# Exploring nanobody variants against a sigma-70 region 4 protein

The target is an RNA polymerase sigma-70 region 4 domain-containing protein from Clostridium beijerinckii.

Target sequence: MDYKDIFEQTKKDLKEFKTIIARLKTSKLTLEKDIFLSDEERNLLERKIKSDEIKLEKIKAALEFLDDTNLKIITSIFFERVTNKDMAAQLNVSKEFINRHKRESTERIADIMYGHLVGSNLNSSYLQD

Starting nanobody, numbered sequentially like the target: QVQLQESGGGLVQPGGSLRLSCAASGFNFSYFPMSWVRQAPGEGREWVSYISSDGSTTYYARSVKGRFTIARDNVKNTLYLLMDSLKSDDTAVYYCARRIFPGPFPDLLKHWGQGTQVTVSS

Structure prediction before any mutation:
Amino acid sequence: MDYKDIFEQTKKDLKEFKTIIARLKTSKLTLEKDIFLSDEERNLLERKIKSDEIKLEKIKAALEFLDDTNLKIITSIFFERVTNKDMAAQLNVSKEFINRHKRESTERIADIMYGHLVGSNLNSSYLQD
Amino acid sequence: QVQLQESGGGLVQPGGSLRLSCAASGFNFSYFPMSWVRQAPGEGREWVSYISSDGSTTYYARSVKGRFTIARDNVKNTLYLLMDSLKSDDTAVYYCARRIFPGPFPDLLKHWGQGTQVTVSS
């Protein structure tokens, strides 16, 4: 994966955060309550639950590095679908400020979550400068 | 760092009222939604109420709806829970929590205070 790939994957993960939480809750209820699950269906569901839990833990860890302003921007835009224009108005800043902080924060989240997948390519790029 | 300090708990008779407060510091209080949660002896934590960052949207657990009112003061950086018609089932330690995610959904990023004890008994 290159840097562009992890940036786009990170945007997807952030946009899906709410859905992942809802799916995790319903999957756990199904595992607990559905007496008709086969062993194979149960195993598949357990793997999916674990995968979703790991994804949420990674997103949580990455978001904890953001300051209040950047955390507000990221969660409002990706979780609440607030537009860049409306976010700029709420914080009394320019749209350019919002765009820059959104991009930089998403890049930091991507590096924390996926940077290990492109570390050698990133190192070569930095050394060429 | 996020600091949350609850107060206003105490002993009250069934049918009584209490007002809980939560003093917030170390973060931009008006940026974030807040919740009250509670924990009865020997039980897990139960979500009680939610309020949006500007105070315009509130949600309540079914067990407290119509009896409890959540409010916030973004000038004083304080969250409130007004509890009326208290029952023995309301006996718990009450915590305020900073939230990131709006609505009644689970929020893995919340911070908790130390808690304040509410005891409802004759």

All structures and outcomes here are predicted by computation, and none has been measured in the laboratory.

## Trial 1: R98→Y and F101→I

The binder's CDR3 loop has R98 salt-bridged to target D68 and F101 against target F17, K18 and F79. What happens if they become tyrosine and isoleucine?

The calculation disfavors the pair, so the starting design remains the incumbent. No reliable pose emerges, though tyrosine cannot supply the salt bridge's positive charge.

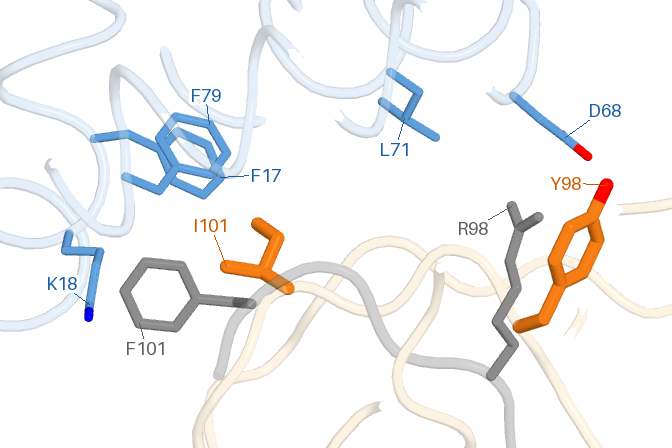
Binder changes F101→I and R98→Y, with old side chains gray, new ones orange, and target F17, K18, D68, L71 and F79 blue. Dashes in these pictures mark polar contacts in a single prediction; the discussion ignores those that don't recur across predictions.

## Trial 2: F32→Y and P106→L

Binder F32, in CDR1, touches target D68 and L71, while P106 in CDR3 meets target I21. How do tyrosine and leucine compare?

They are predicted to impair binding severely. The new contacts are uncertain, but an added hydroxyl may be costly to bury, and losing proline may loosen the loop.

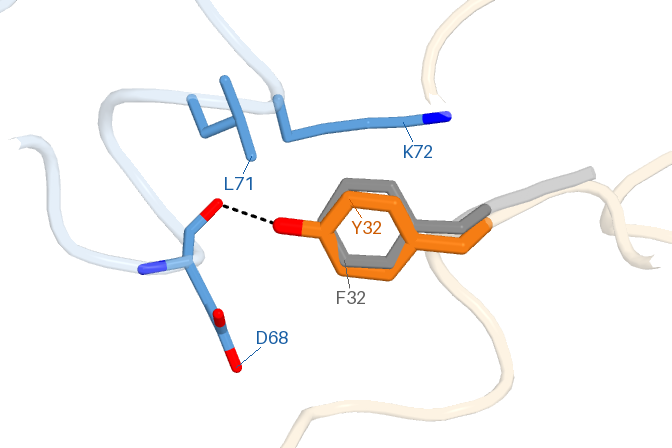
Binder F32→Y beside target D68, L71 and K72.

## Trial 3: Y31→E and P102→Y

Binder Y31 lies against target D68, K72 and L91, and binder P102 against target E80. What do glutamate and tyrosine do in their places?

The result is computed to be strongly unfavorable, with no dependable pose. Glutamate might be repelled by target D68, or tyrosine might crowd target E80.

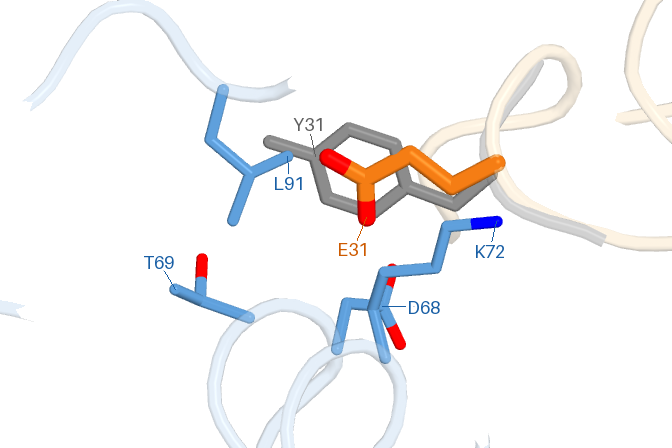
Binder Y31→E, overlaid on the incumbent's pose, with target D68, K72 and L91.

## Trial 4: Y31→N and L108→M

Suppose binder Y31, on that same patch, becomes asparagine, and L108, a CDR3 residue touching target L56 and K60, becomes methionine. What follows?

Binding is predicted to diminish sharply, and the variant cannot be placed with confidence. Asparagine offers less packing surface and methionine is more flexible, so either could contribute.

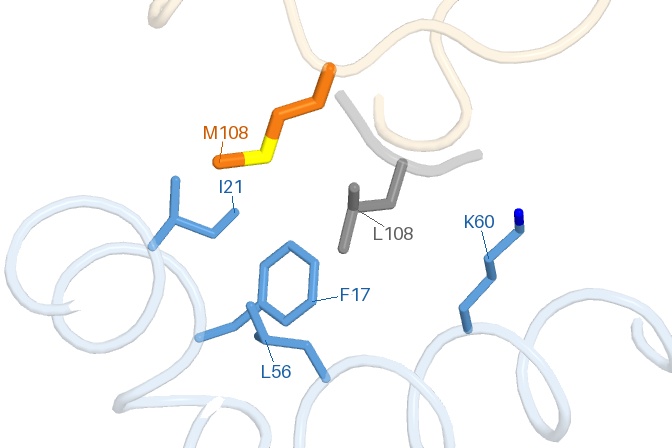
Binder L108→M, overlaid on the incumbent's pose, with target I21, L56 and K60.

## Trial 5: F32→R, F105→Q and L109→N

Binder F32 contacts target D68 and L71, F105 meets target K18, and L109 meets target K60 and L63. What if all three turn polar?

The calculation strongly disfavors this combination. Its geometry is unresolved, but the loss of hydrophobic surface is a plausible cause.

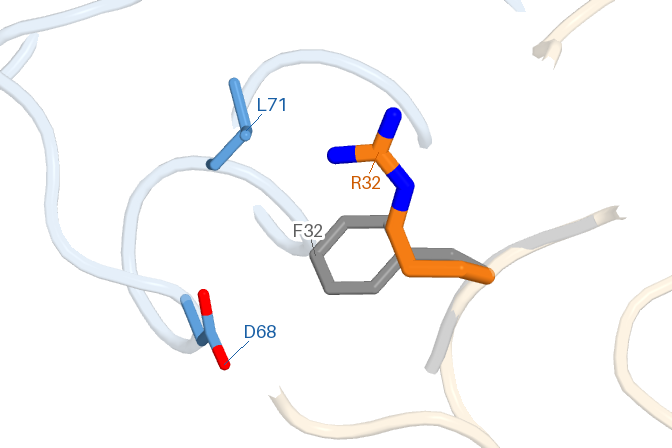
Binder F32→R, overlaid on the incumbent's pose, with target D68 and L71.

## Trial 6: Y31→Q and P102→Y

How does glutamine fare in place of binder Y31, beside target D68, K72 and L91, when tyrosine again replaces P102 beside target E80?

This too is predicted to impair binding greatly, leaving no trustworthy pose. Glutamine is neutral, so charge alone probably does not explain trial 3. Both variants lose the ring at 31 and add one at 102.

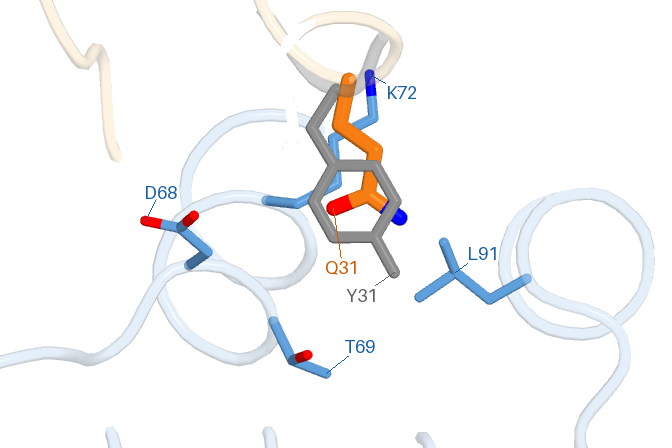
Binder Y31→Q, overlaid on the incumbent's pose, with target D68, K72 and L91.

## Trial 7: Y31→W and P33→I

Tryptophan takes over binder Y31's patch, and isoleucine replaces P33, which has no lasting target contact. Does the balance move?

Predicted binding is about unchanged, and the incumbent stays. W31 keeps target K72 and L91 and trades D68 for T69, while binder N28 loses target D68 and L108 loses target L56. Another aromatic seems tolerable at 31.

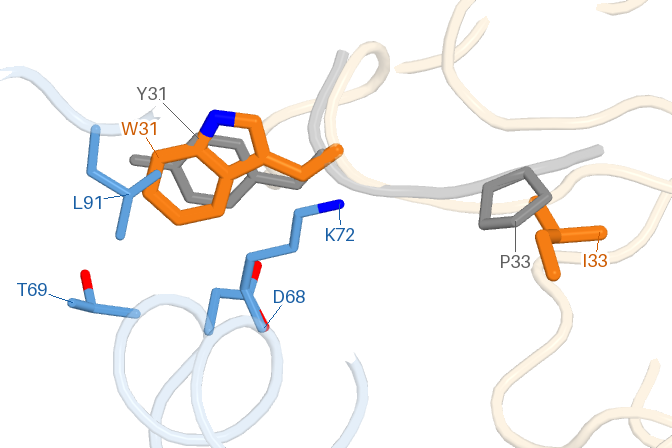
Binder Y31→W and P33→I with target D68, T69, K72 and L91.

## Trial 8: I100→L, P102→S and L108→F

Binder I100 rests on target L71, T75 and F79, P102 on target E80, and L108 on target L56 and K60. What comes of leucine, serine and phenylalanine here?

Together they are predicted to improve binding, and all enter the incumbent. S102 hydrogen-bonds to target E80 through both backbone and side chain. L100 moves to target F17, F108 only grazes target K60, and binder F101 gains target I21 while L109 loses its packing. Serine offers hydrogen-bond donors that proline lacks, which may outweigh the lost contacts, though its effect is not isolated.

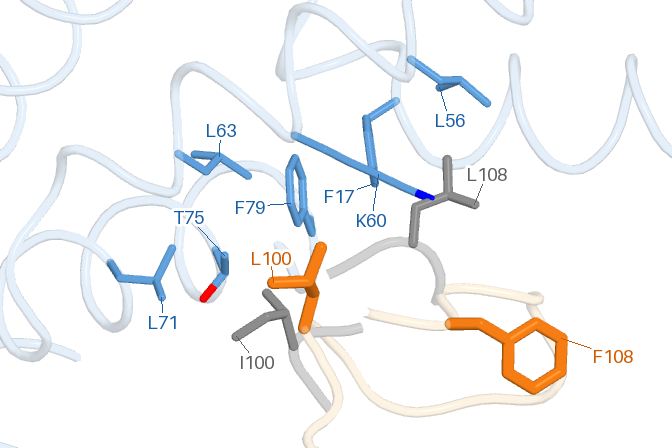
Binder I100→L and L108→F with target F17, K60, L71 and F79.

## Trial 9: N28→T and F105→W

Binder N28, in CDR1, touches target D68 and bonds to it through the backbone, while F105 now sits on target I21. What do threonine and tryptophan bring?

The calculation favors the pair, and both are carried forward. T28 adds a side-chain hydrogen bond to D68, and W105 spans target I21 and K25. Binder L100 gains target L71, though R98 loses its salt bridge. The hydroxyl and the broader ring may each help.

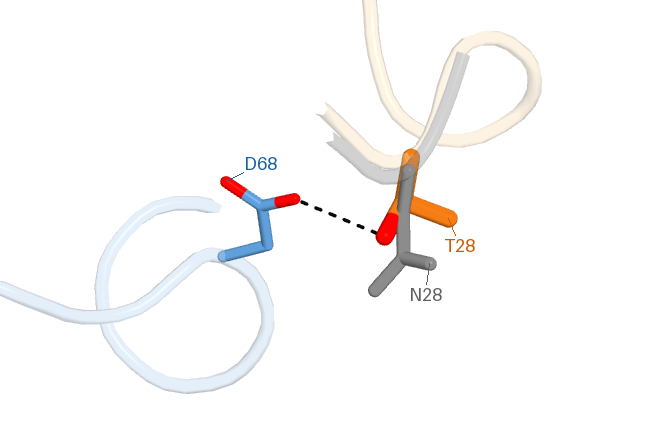
Binder N28→T beside target D68.

## Trial 10: Y31→L, S53→Q and F108→E

Binder Y31 covers target D68, K72 and L91, whereas S53 in CDR2 just brushes target K72, as F108 does target K60. How do leucine, glutamine and glutamate perform?

The set is computed to be unfavorable. L31 keeps the backbone bond to K72 but stops packing against K72 and L91. Q53 skims target K72 and Q90, E108 meets target I21, and L100 loses target T75. Leucine may be too short to replace the ring.

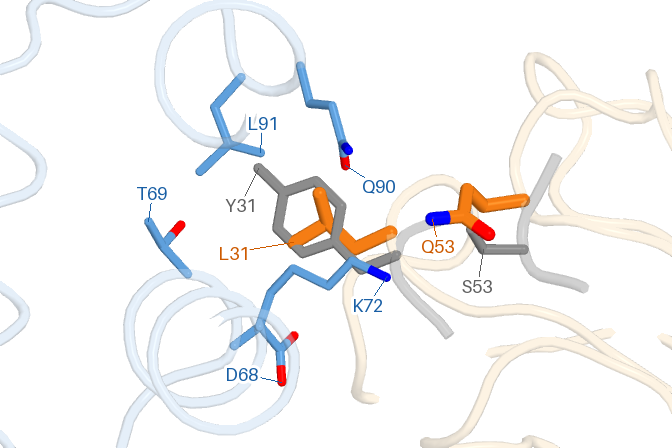
Binder Y31→L and S53→Q with target D68, K72, Q90 and L91.

## Trial 11: R98→D and F101→Y

Binder R98 now lightly touches target D68 and L71, and F101 nestles among target F17, K18, I21, F79 and E80. What if one reverses charge and the other gains a hydroxyl?

The changes are predicted to diminish binding drastically. The pose shifts, neither residue holds a steady contact, and binder S102 loses its backbone bond to E80. Repulsion from D68 and a polar group in a largely hydrophobic site are both possible causes.

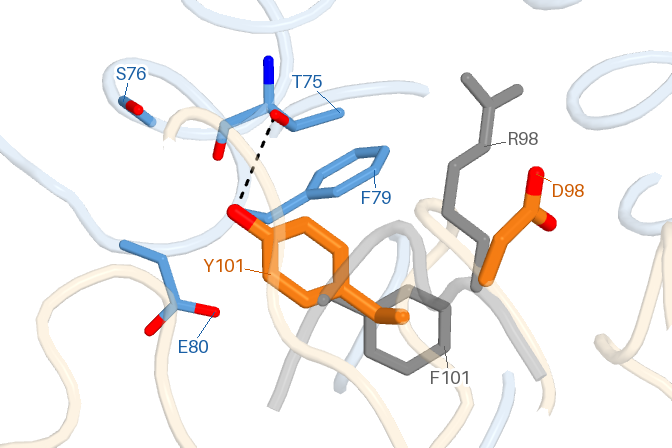
Binder F101→Y and R98→D, with the incumbent overlaid on the new pose, near target T75, S76, F79 and E80.

## Trial 12: R99→A and F101→V

What happens when binder F101 shrinks to valine in that same site, and R99, which has no steady target partner, becomes alanine?

This is predicted to boost binding and becomes the incumbent. V101 retains target F17, K18, I21 and F79. Binder R98 regains its salt bridge to target D68, while L100 leaves target L71 and T75. A compact residue may seat the loop better, but removing R99 could matter as much.

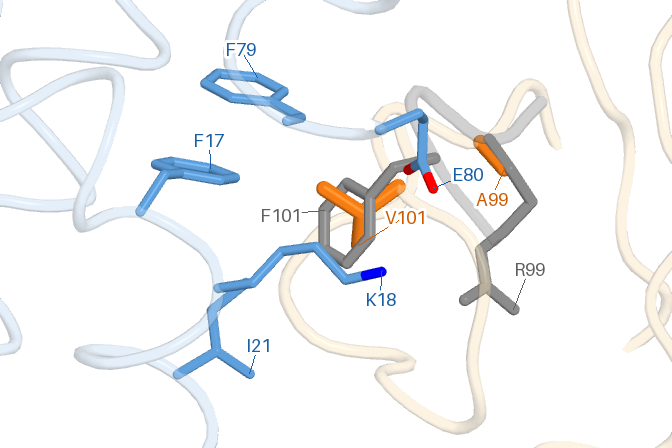
Binder F101→V and R99→A with target F17, K18, I21 and F79.

## Trial 13: F27→N, S53→Y and S102→Y

Binder F27 and S53 graze target D68 and K72 respectively, and S102 hydrogen-bonds to target K18 and E80. Where do an asparagine and two tyrosines lead?

The variant is disfavored by the calculation. Y102 hardly reaches E80, Y53 stays peripheral, and N27 has no stable contact. Binder L100 regains target L71, but T28 loses its backbone bond to D68. The missing hydrogen bonds likely matter.

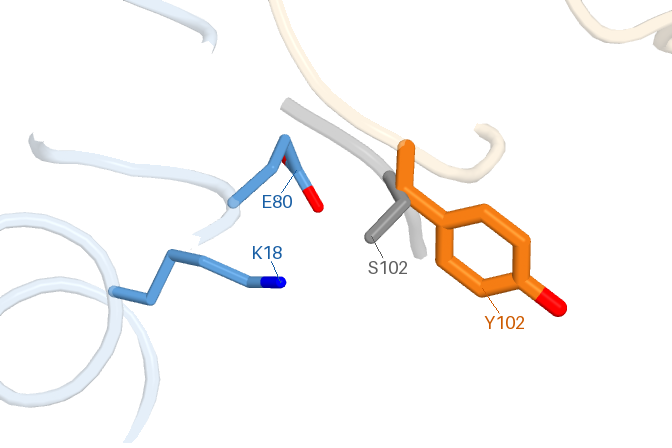
Binder S102→Y beside target K18 and E80.

## Trial 14: F32→Y and V101→L

Binder F32 leans on target D68, L71 and K72, and V101 on target F17, K18, I21 and F79. What if each grows a little?

The pair is computed to be highly unfavorable. Y32 forms hydrogen bonds to D68 but loses K72, L101 loses I21, and binder T28 stops packing against D68. Both sites may be sensitive to size, although the contacts hardly explain so large an effect.

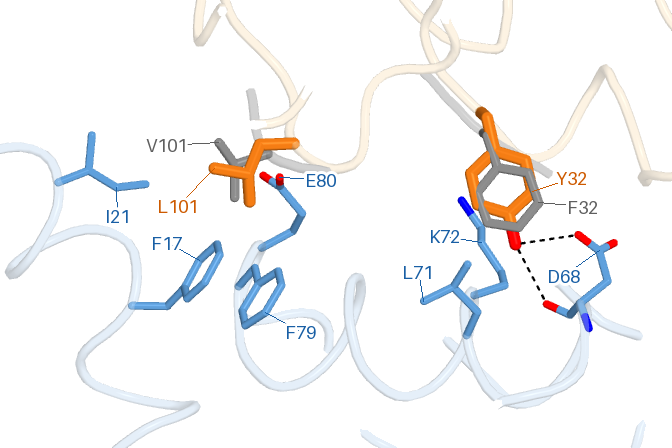
Binder V101→L and F32→Y with target F17, I21, D68, L71 and K72.

## Trial 15: T28→R and Y31→W

Binder T28 hydrogen-bonds to target D68, and Y31 lies across target D68, K72 and L91. How are arginine and tryptophan received?

They are predicted to impair binding. R28 makes only glancing contact with D68 despite its opposite charge. W31 keeps tyrosine's partners and adds target T69, and binder K110 meets target E64. Since tryptophan seemed tolerable in trial 7, losing threonine is the likelier cause.

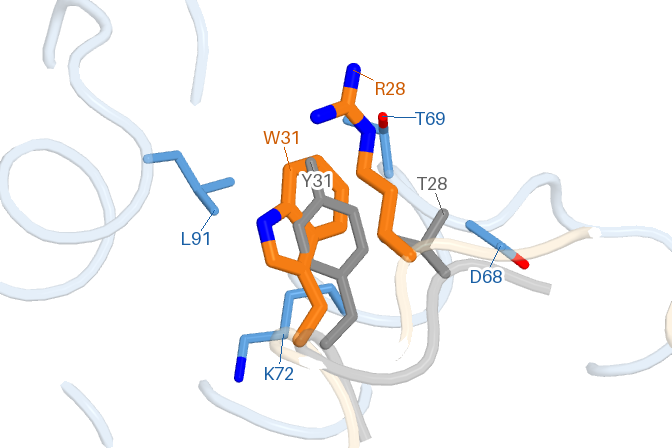
Binder Y31→W and T28→R with target D68, T69, K72 and L91.

## Trial 16: Y31→W and L100→V

What if the same change at binder Y31 accompanies valine in place of L100, which now touches target K60?

The calculation heavily disfavors this version. V100 scarcely reaches target L63, L71 and T75. W31 exchanges target D68 for T69, and binder T28 loses its packing and side-chain bond with D68. Valine may be too short, or tryptophan may unsettle CDR1.

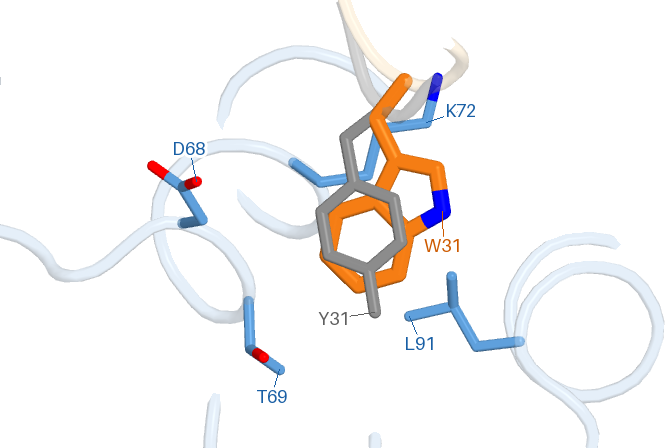
Binder Y31→W with target D68, T69, K72 and L91.

## Trial 17: F27→S and S102→F

Binder F27 skims target D68, while S102 bonds to target K18 and E80. What does swapping their side chains do?

The swap is predicted to diminish binding. S27 has no steady partner, F102 merely brushes E80, and binder T28 loses its backbone bond to D68. As in trial 13, lost hydrogen bonds seem to outweigh new packing, here of binder L100 and K110 on target L71 and E64.

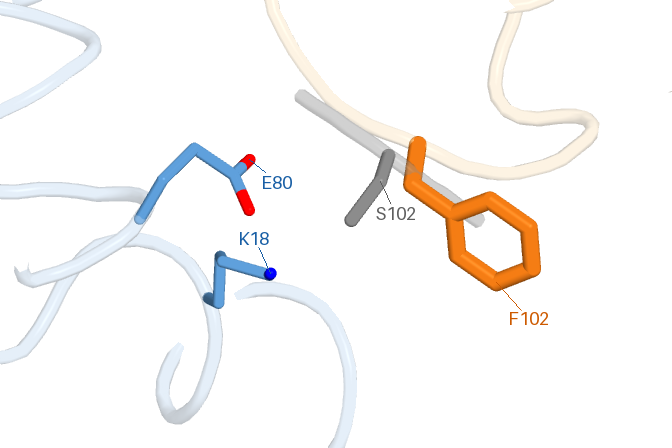
Binder S102→F beside target K18 and E80.

## What this target wants from a binder

The best design comes from trial 12 and carries N28→T, R99→A, I100→L, F101→V, P102→S, F105→W and L108→F. The calculation favors it far above the start, with moderate confidence in its interface.

Final sequence: QVQLQESGGGLVQPGGSLRLSCAASGFTFSYFPMSWVRQAPGEGREWVSYISSDGSTTYYARSVKGRFTIARDNVKNTLYLLMDSLKSDDTAVYYCARALVSGPWPDFLKHWGQGTQVTVSS

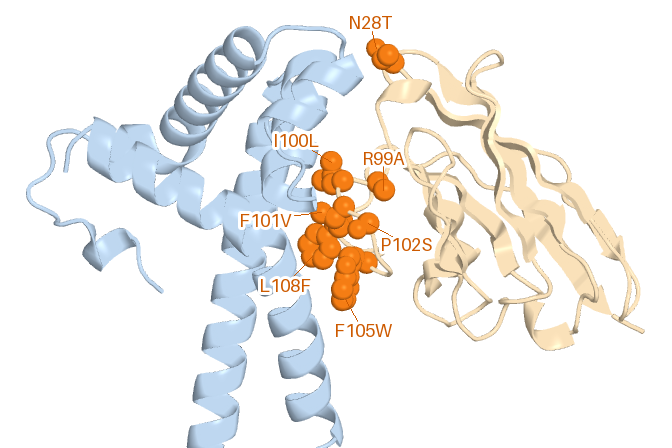
The final complex, with the target pale blue, the binder pale orange and side chains that differ from the start as orange spheres.

The predictions favor small hydroxyl side chains facing the target's acids: binder T28 at target D68, joined by the R98 salt bridge, and binder S102 at target E80 and K18. They also favor aromatic CDR1 residues, with tyrosine at 31 over target K72 and L91 and phenylalanine at 32 against target L71.

In CDR3, the preferred hydrophobic residues are a compact valine at 101 among target F17, K18, I21 and F79, a broad tryptophan at 105 across target I21 and K25, and leucine at 100 and phenylalanine at 108 against target K60.

Because the changes came in groups, each preference is an inference. With that caution, the predictions argue against nonaromatic residues at binder position 31, tyrosine or arginine at 32, arginine at 28, valine at 100, bulky rings at 102, and removing the positive charge at 98.